# Side-chain changes in a minibinder against a tautomerase-like domain

## The target and its site

The target is a 4-oxalocrotonate tautomerase-like domain-containing protein. The site combines a β-strand near its N-terminus, an adjacent helix and nearby loops.

Target sequence: MTNRVSIEIHPIEGRHSVAQKSEFMKRATEAVVKILNCSAEEVVVSIIEYRPENVSRAGTPFTERG

Starting binder, 85 residues: MYIRIRIELSDGRIIIIDVYADGPVEIVADGNSLKFLVLDTGKSVEVKFDKKTLNPKPKPSKDFDIEVETDSDGSVEIKIVAKPN

The two are predicted to dock like this:
Amino acid sequence: MTNRVSIEIHPIEGRHSVAQKSEFMKRATEAVVKILNCSAEEVVVSIIEYRPENVSRAGTPFTERG
Amino acid sequence: MYIRIRIELSDGRIIIIDVYADGPVEIVADGNSLKFLVLDTGKSVEVKFDKKTLNPKPKPSKDFDIEVETDSDGSVEIKIVAKPN
């Protein structure tokens, strides 16, 4: 009997290198494995980048926020 | 940054943790808690998991708005939104 975990991470495109994204996924997996005592094979991490013009806060697109 | 953690427990319960923050968030294990650290501000929030049941409980924080919804089968949805400065 096993737990299954999915982690979806939604950053802004262009703000993280391939290496930074890889490290973030690795660390997120390690944290969840430690808390749930599950196998890392049961953890799926996905990164879904948004273009800055396609996401906003308080009505201001992230292109205008930098 | 938006983060969704979805946990399907072996007993059929579903735990969902949604985190909305103003910038990059690091996910760290701290004891029996998942800690969400907003790197640009240093502000963090924790969700503690019961060692036996794995029931999650977020720790109250002045820096985050937290909503918890529990289903009759023990499934839990936690929504965490970082407050503006």

All structures and outcomes here come from computation, and none is a laboratory measurement.

The binder's first strand pairs with target residues Arg4 to His10 through backbone hydrogen bonds. Its third and fourth strands lie against the target helix around Ala28, Ala31 and Ile35. Each candidate is made from the running best and compared with it. Changed residues always belong to the binder.

## The binder's two ends

The first candidate has asparagine in place of Lys79 and ranks about level with the start. Neither side chain, on the last strand, makes steady contact with the target. The starting design stays.

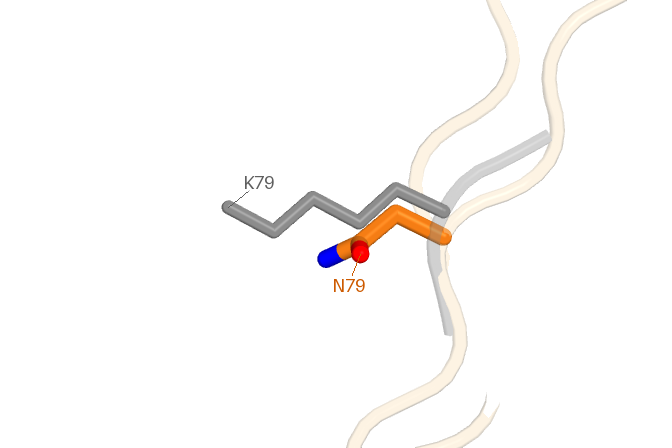
Asparagine in place of Lys79, with no target residue near enough to draw; close-ups show old side chains in gray, new ones in orange and target residues in blue. The close-ups each come from a single predicted structure, whose polar contacts are dashed; the description keeps to bonds found in a majority of the models.

Glutamine in place of Lys83 is computed to be neutral and is not kept. This tail position has no lasting target contact with or without its charge.

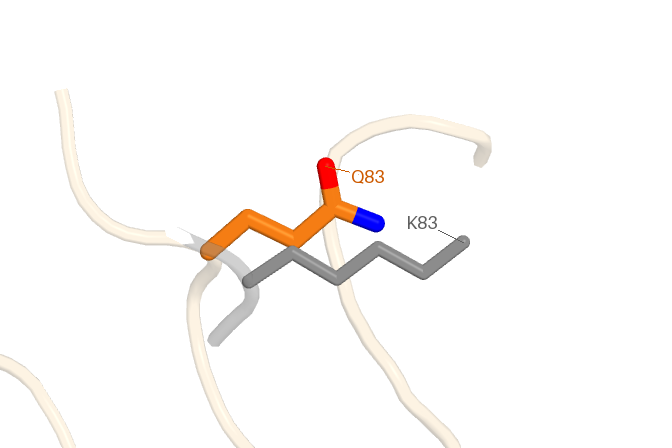
Glutamine in place of Lys83, with no target residue in range.

A candidate combining phenylalanine in place of Met1, asparagine in place of Arg4 and phenylalanine in place of Ser33 also leaves the ranking about unchanged. Phe1 covers target Ile9, Pro11 and Phe24 as methionine does, and Asn4 retains the backbone bond to target Glu8. Position 33 still only grazes target Ile35, while binder Leu34 loses target Val32. The changes are set aside.

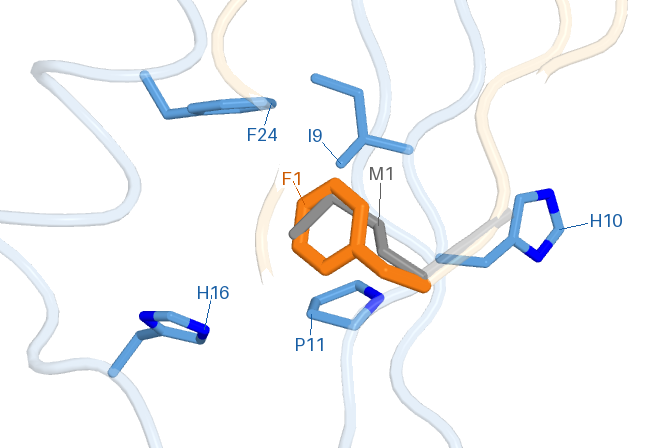
Phenylalanine in place of Met1, with target Ile9, His10, Pro11, His16 and Phe24.

## Around target His16 and Arg57

Aspartate in place of Pro24 ranks better. The loop proline hardly reaches target His16, whereas aspartate hydrogen-bonds to it and rests against both His16 and target Phe24. A carboxylate can accept a hydrogen bond from histidine, which proline's ring cannot, and this probably contributes to the gain. The candidate becomes the running best.

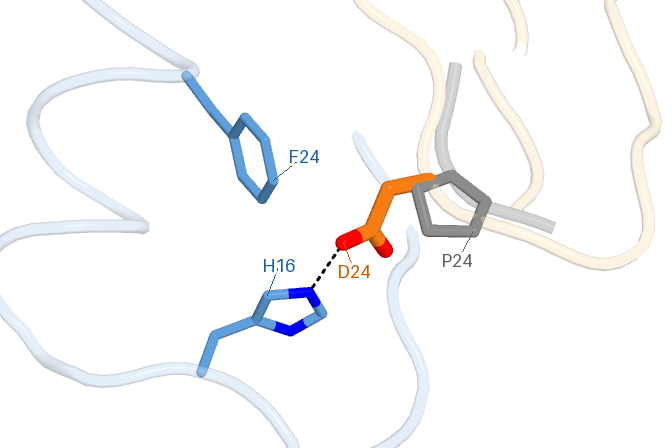
Aspartate in place of Pro24, with target His16 and Phe24.

Leucine in place of Asp18 is computed to be unfavorable and is dropped. Neither residue on this second strand steadily touches the target, so the contacts offer no explanation.

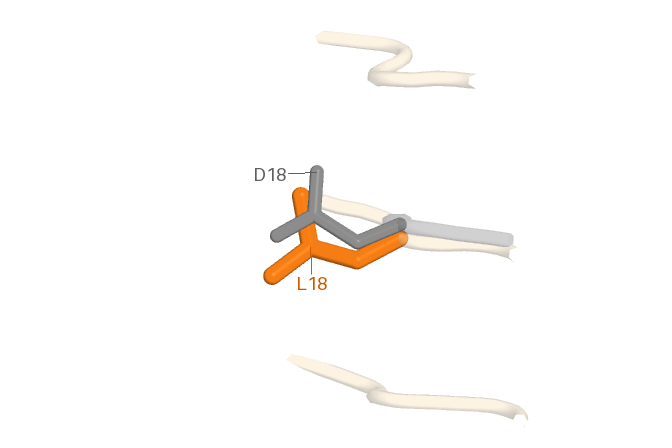
Leucine in place of Asp18, with no target residue near enough to show.

With glutamate in place of Asp22, predicted affinity is essentially unchanged. The loop aspartate forms a salt bridge with target Arg57; the longer glutamate instead lies against Arg57 and target Phe62. The new packing may offset the lost bridge. Asp22 remains.

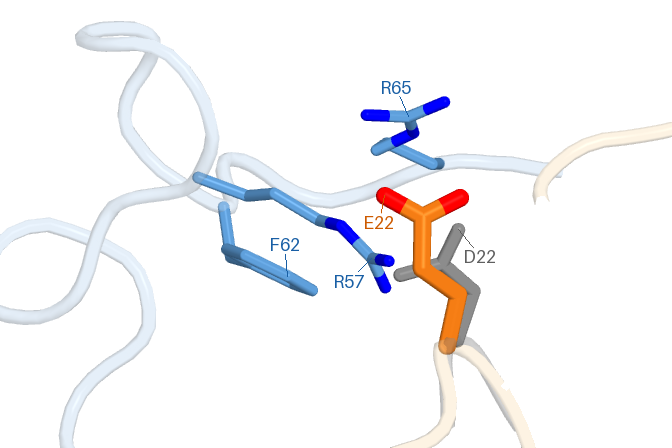
Glutamate in place of Asp22, with target Arg57, Phe62 and Arg65.

Glycine in place of Val81 ranks far worse. Valine only brushes target Arg57, yet without it the binder shifts on the target and binder Met1 loses target Phe24. Glycine is a poor strand former and fills no space, so valine may serve mainly to support the binder's last strand. It is retained.

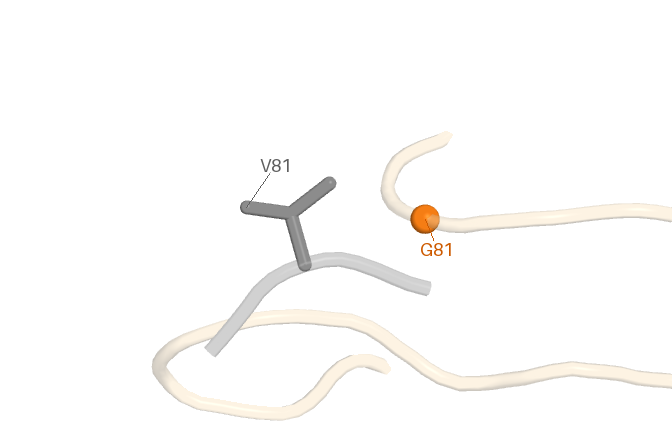
Glycine in place of Val81, with the old binder laid onto the new pose and no target residue in range.

## The paired strand and the helix face

Serine in place of Glu8 makes no appreciable difference to the ranking and is not adopted. The bond to target Arg4 runs between backbones, so the smaller residue preserves it. Binder Ser10 also picks up contact with target Thr2.

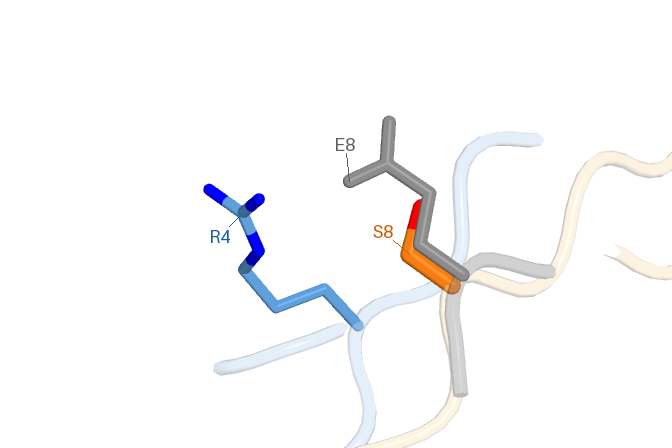
Serine in place of Glu8, with target Arg4.

Alanine in place of Glu8, glycine in place of Ala29 and serine in place of Leu34 together are expected to reduce affinity sharply. Ala8 keeps the backbone bond, but position 29 loses target Ala31, Lys34 and Ile35, and position 34 loses target Ala31, Val32 and Ile35. The binder shifts, and its Asp24, Ile27 and Phe49 give up packing too. Stripping nonpolar surface from the helix contact is the likely cause, although the changes are not separated. All are discarded.

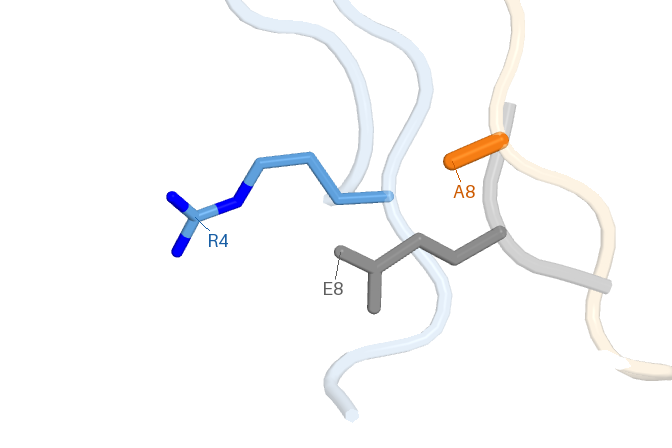
Alanine in place of Glu8, with target Arg4.

The next candidate carries glycine in place of Ser10, alanine in place of Asp30 and proline in place of Ala82, and it ranks worse. Position 10 trades packing on target Met1 for a backbone bond to target Asn3, while position 30 still just skims target Ile35. Pro82 loses alanine's backbone hydrogen bond to target Arg57, and binder Met1 leaves target Phe24. No single change can be blamed, and none is kept.

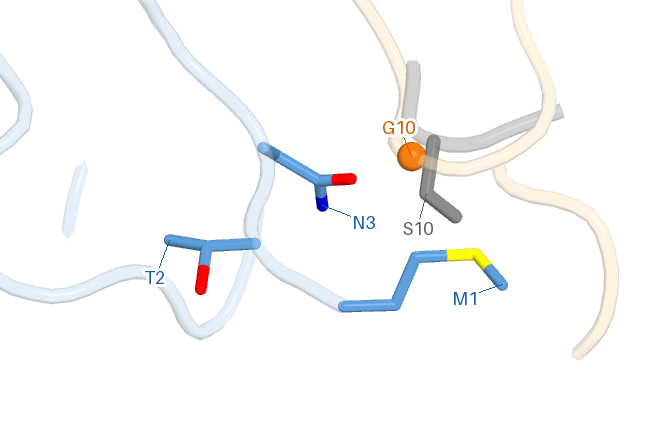
Glycine in place of Ser10, with target Met1, Thr2 and Asn3.

Valine in place of Leu37 is computed to be unfavorable, so leucine stays. This fourth-strand position has no steady target contact in either form, leaving the result unexplained by the interface.

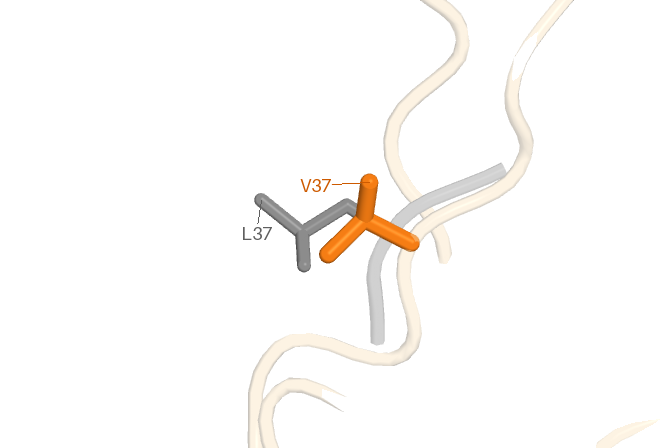
Valine in place of Leu37, with no target residue close enough to draw.

Combining leucine in place of Ile5, tyrosine in place of Ser10 and asparagine in place of Leu34 ranks far worse. In the running best, these positions meet target Ile7, target Met1 and the helix, respectively. The candidate cannot be placed on the target with confidence, so its contacts are unknown. A polar amide plausibly suits the nonpolar helix patch poorly, but the other changes may contribute. The set is rejected.

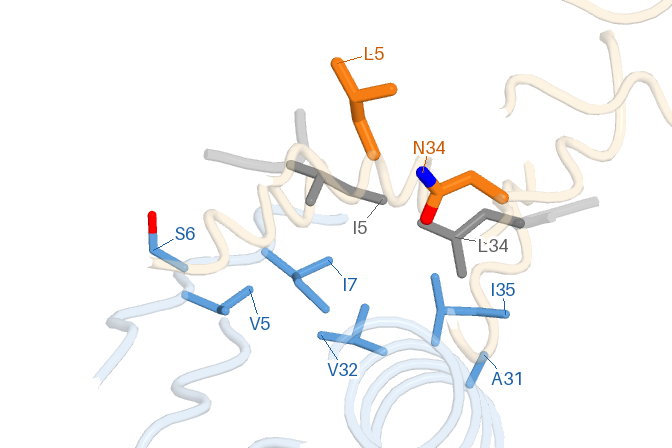
Asparagine in place of Leu34 and leucine in place of Ile5, laid onto the earlier pose, with target Val5, Ser6, Ile7, Ala31, Val32 and Ile35.

Arginine in place of Met1, valine in place of Ala29 and arginine in place of Lys83 are jointly expected to reduce affinity greatly. Arg1 leaves the nonpolar patch of target Ile9, Pro11 and Phe24 for target Ile12, near the like charge of target Arg15. Val29 keeps alanine's partners, and Arg83 has none. Binder Ile27 moves from target Ala28 to Phe24, and binder Leu34 and Phe49 lose some helix packing. Charge at position 1 is a plausible culprit, though crowding by valine is possible. The running best stands.

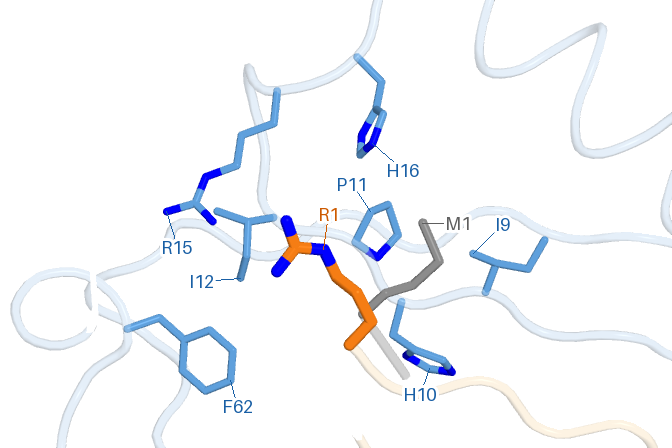
Arginine in place of Met1, with target Ile9, His10, Pro11, Ile12, Arg15, His16 and Phe62.

Tryptophan in place of Leu34 ranks worse and is dropped. It retains target Ala31, Val32 and Ile35 and adds a hydrogen bond to the Ala31 backbone. However, binder Ile27 loses target Ala28, binder Ala29 loses target Ile35, and binder Ser10 loses target Met1. The large ring seems to hold its neighbors off the target.

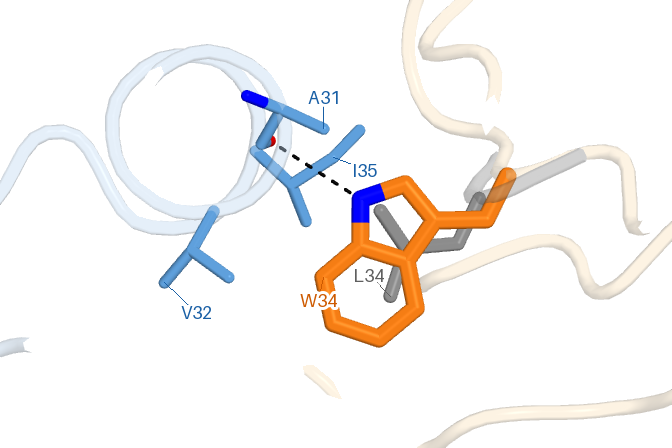
Tryptophan in place of Leu34, with target Ala31, Val32 and Ile35.

## Around target Phe24 and Arg27

A candidate with lysine in place of Asp24, threonine in place of Leu37 and threonine in place of Val76 is computed to be unfavorable. Lysine still touches target His16 but loses the hydrogen bond and target Phe24. Binder Ile27 again moves from target Ala28 to Phe24, and binder Leu34 loses target Val32. Neither threonine steadily contacts the target, but replacing Leu37 with valine is costly by itself, so lysine may not be solely responsible. None of the changes carries forward.

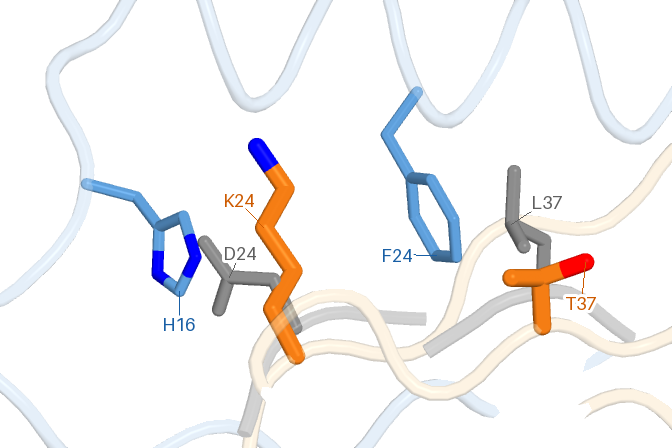
Lysine in place of Asp24 and threonine in place of Leu37, with target His16 and Phe24.

Phenylalanine in place of Tyr20, methionine in place of Glu26 and glutamine in place of Lys83 together are expected to enhance affinity. Phe20 lies against target Arg57, which tyrosine does not steadily reach. Met26 gives up glutamate's salt bridge with target Arg27 but still packs against that residue and adds target Phe24, whose ring suits a flexible nonpolar partner. Gln83 makes no steady contact and is neutral alone, so the gain probably arises at position 20, position 26 or both. This candidate becomes the running best.

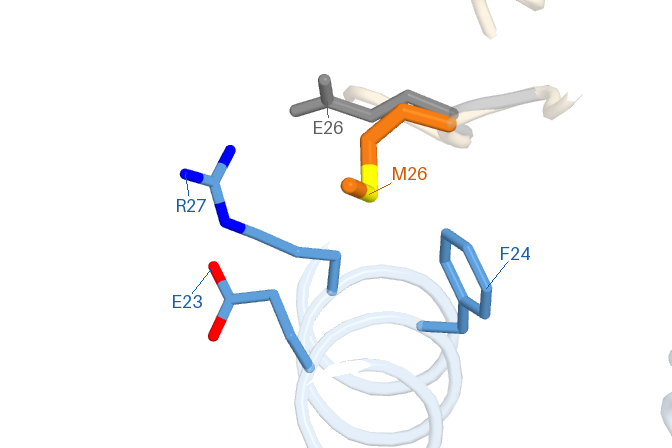
Methionine in place of Glu26, with target Glu23, Phe24 and Arg27.

Isoleucine in place of Val28 ranks about the same and is not taken up. Valine lightly touches target Arg27 and Ala31, and isoleucine only Ala31, so the extra carbon finds little to pack against.

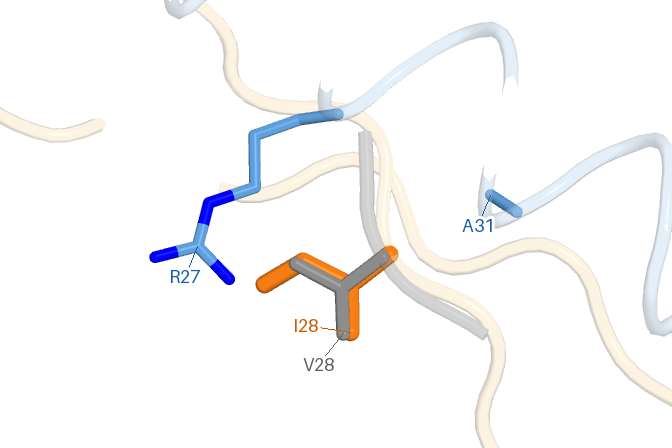
Isoleucine in place of Val28, with target Arg27 and Ala31.

Aspartate in place of Glu8, aspartate in place of Phe20 and valine in place of Ile27 are computed to be neutral overall. Asp8 keeps its backbone bond to target Arg4 but not the packing, and Val27 still meets target Ala28. Asp20 exchanges packing on target Arg57 for a salt bridge, while binder Ala82 loses its bond to that arginine. Gains and losses may cancel, and the running best is unchanged.

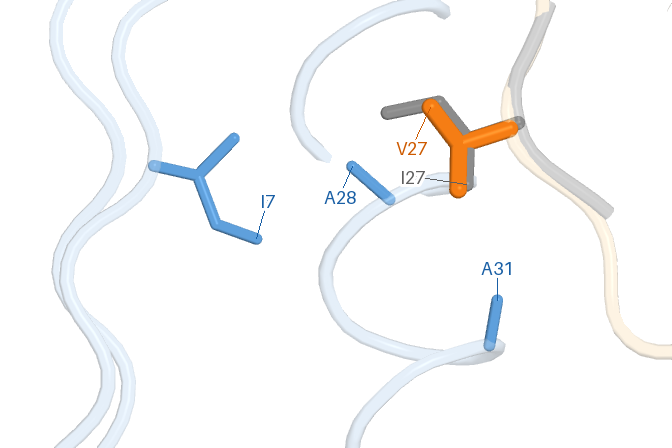
Valine in place of Ile27, with target Ile7, Ala28 and Ala31.

## The resulting complex

The best design overall carries Phe20, Asp24, Met26 and Gln83. It ranks far better than the start, with a confidently predicted interface.

Final binder: MYIRIRIELSDGRIIIIDVFADGDVMIVADGNSLKFLVLDTGKSVEVKFDKKTLNPKPKPSKDFDIEVETDSDGSVEIKIVAQPN

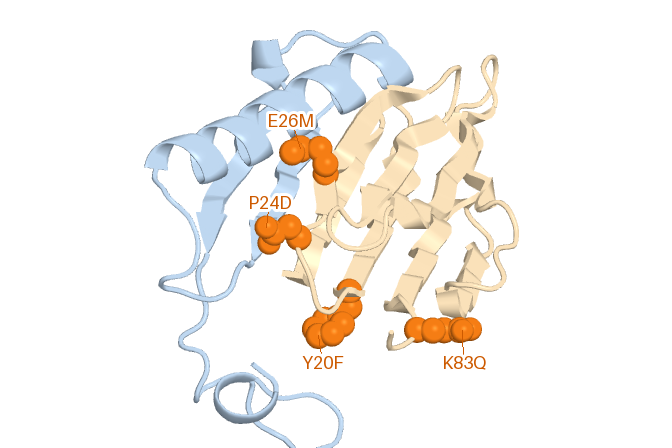
The final complex, with the target in pale blue, the binder in pale orange and side chains that differ from the start as orange spheres.

## What this target wants from a binder

The predictions favor a strand paired with the target's N-terminal strand through binder positions 2, 4, 6 and 8, with latitude in the side chains at 4 and 8. Position 1 suits methionine or phenylalanine against target Ile9, Pro11 and Phe24. The helix is best covered by nonpolar residues that fit closely: isoleucine or valine at 27, alanine at 29 and leucine at 34, flanked by Phe49 and Leu54.

At the rim, they favor aspartate at 24 for target His16 and, as a pair, methionine at 26 for target Phe24 and Arg27 with phenylalanine at 20 for target Arg57. That arginine also accommodates either acidic residue at 22.

The predictions argue against tryptophan at 34 and glycine at 81. On the weaker evidence of combined changes, they also disfavor polar residues at 34 and positive charge at 1 or 24. Binder Asp18 and Leu37 are best retained, even though neither steadily touches the target.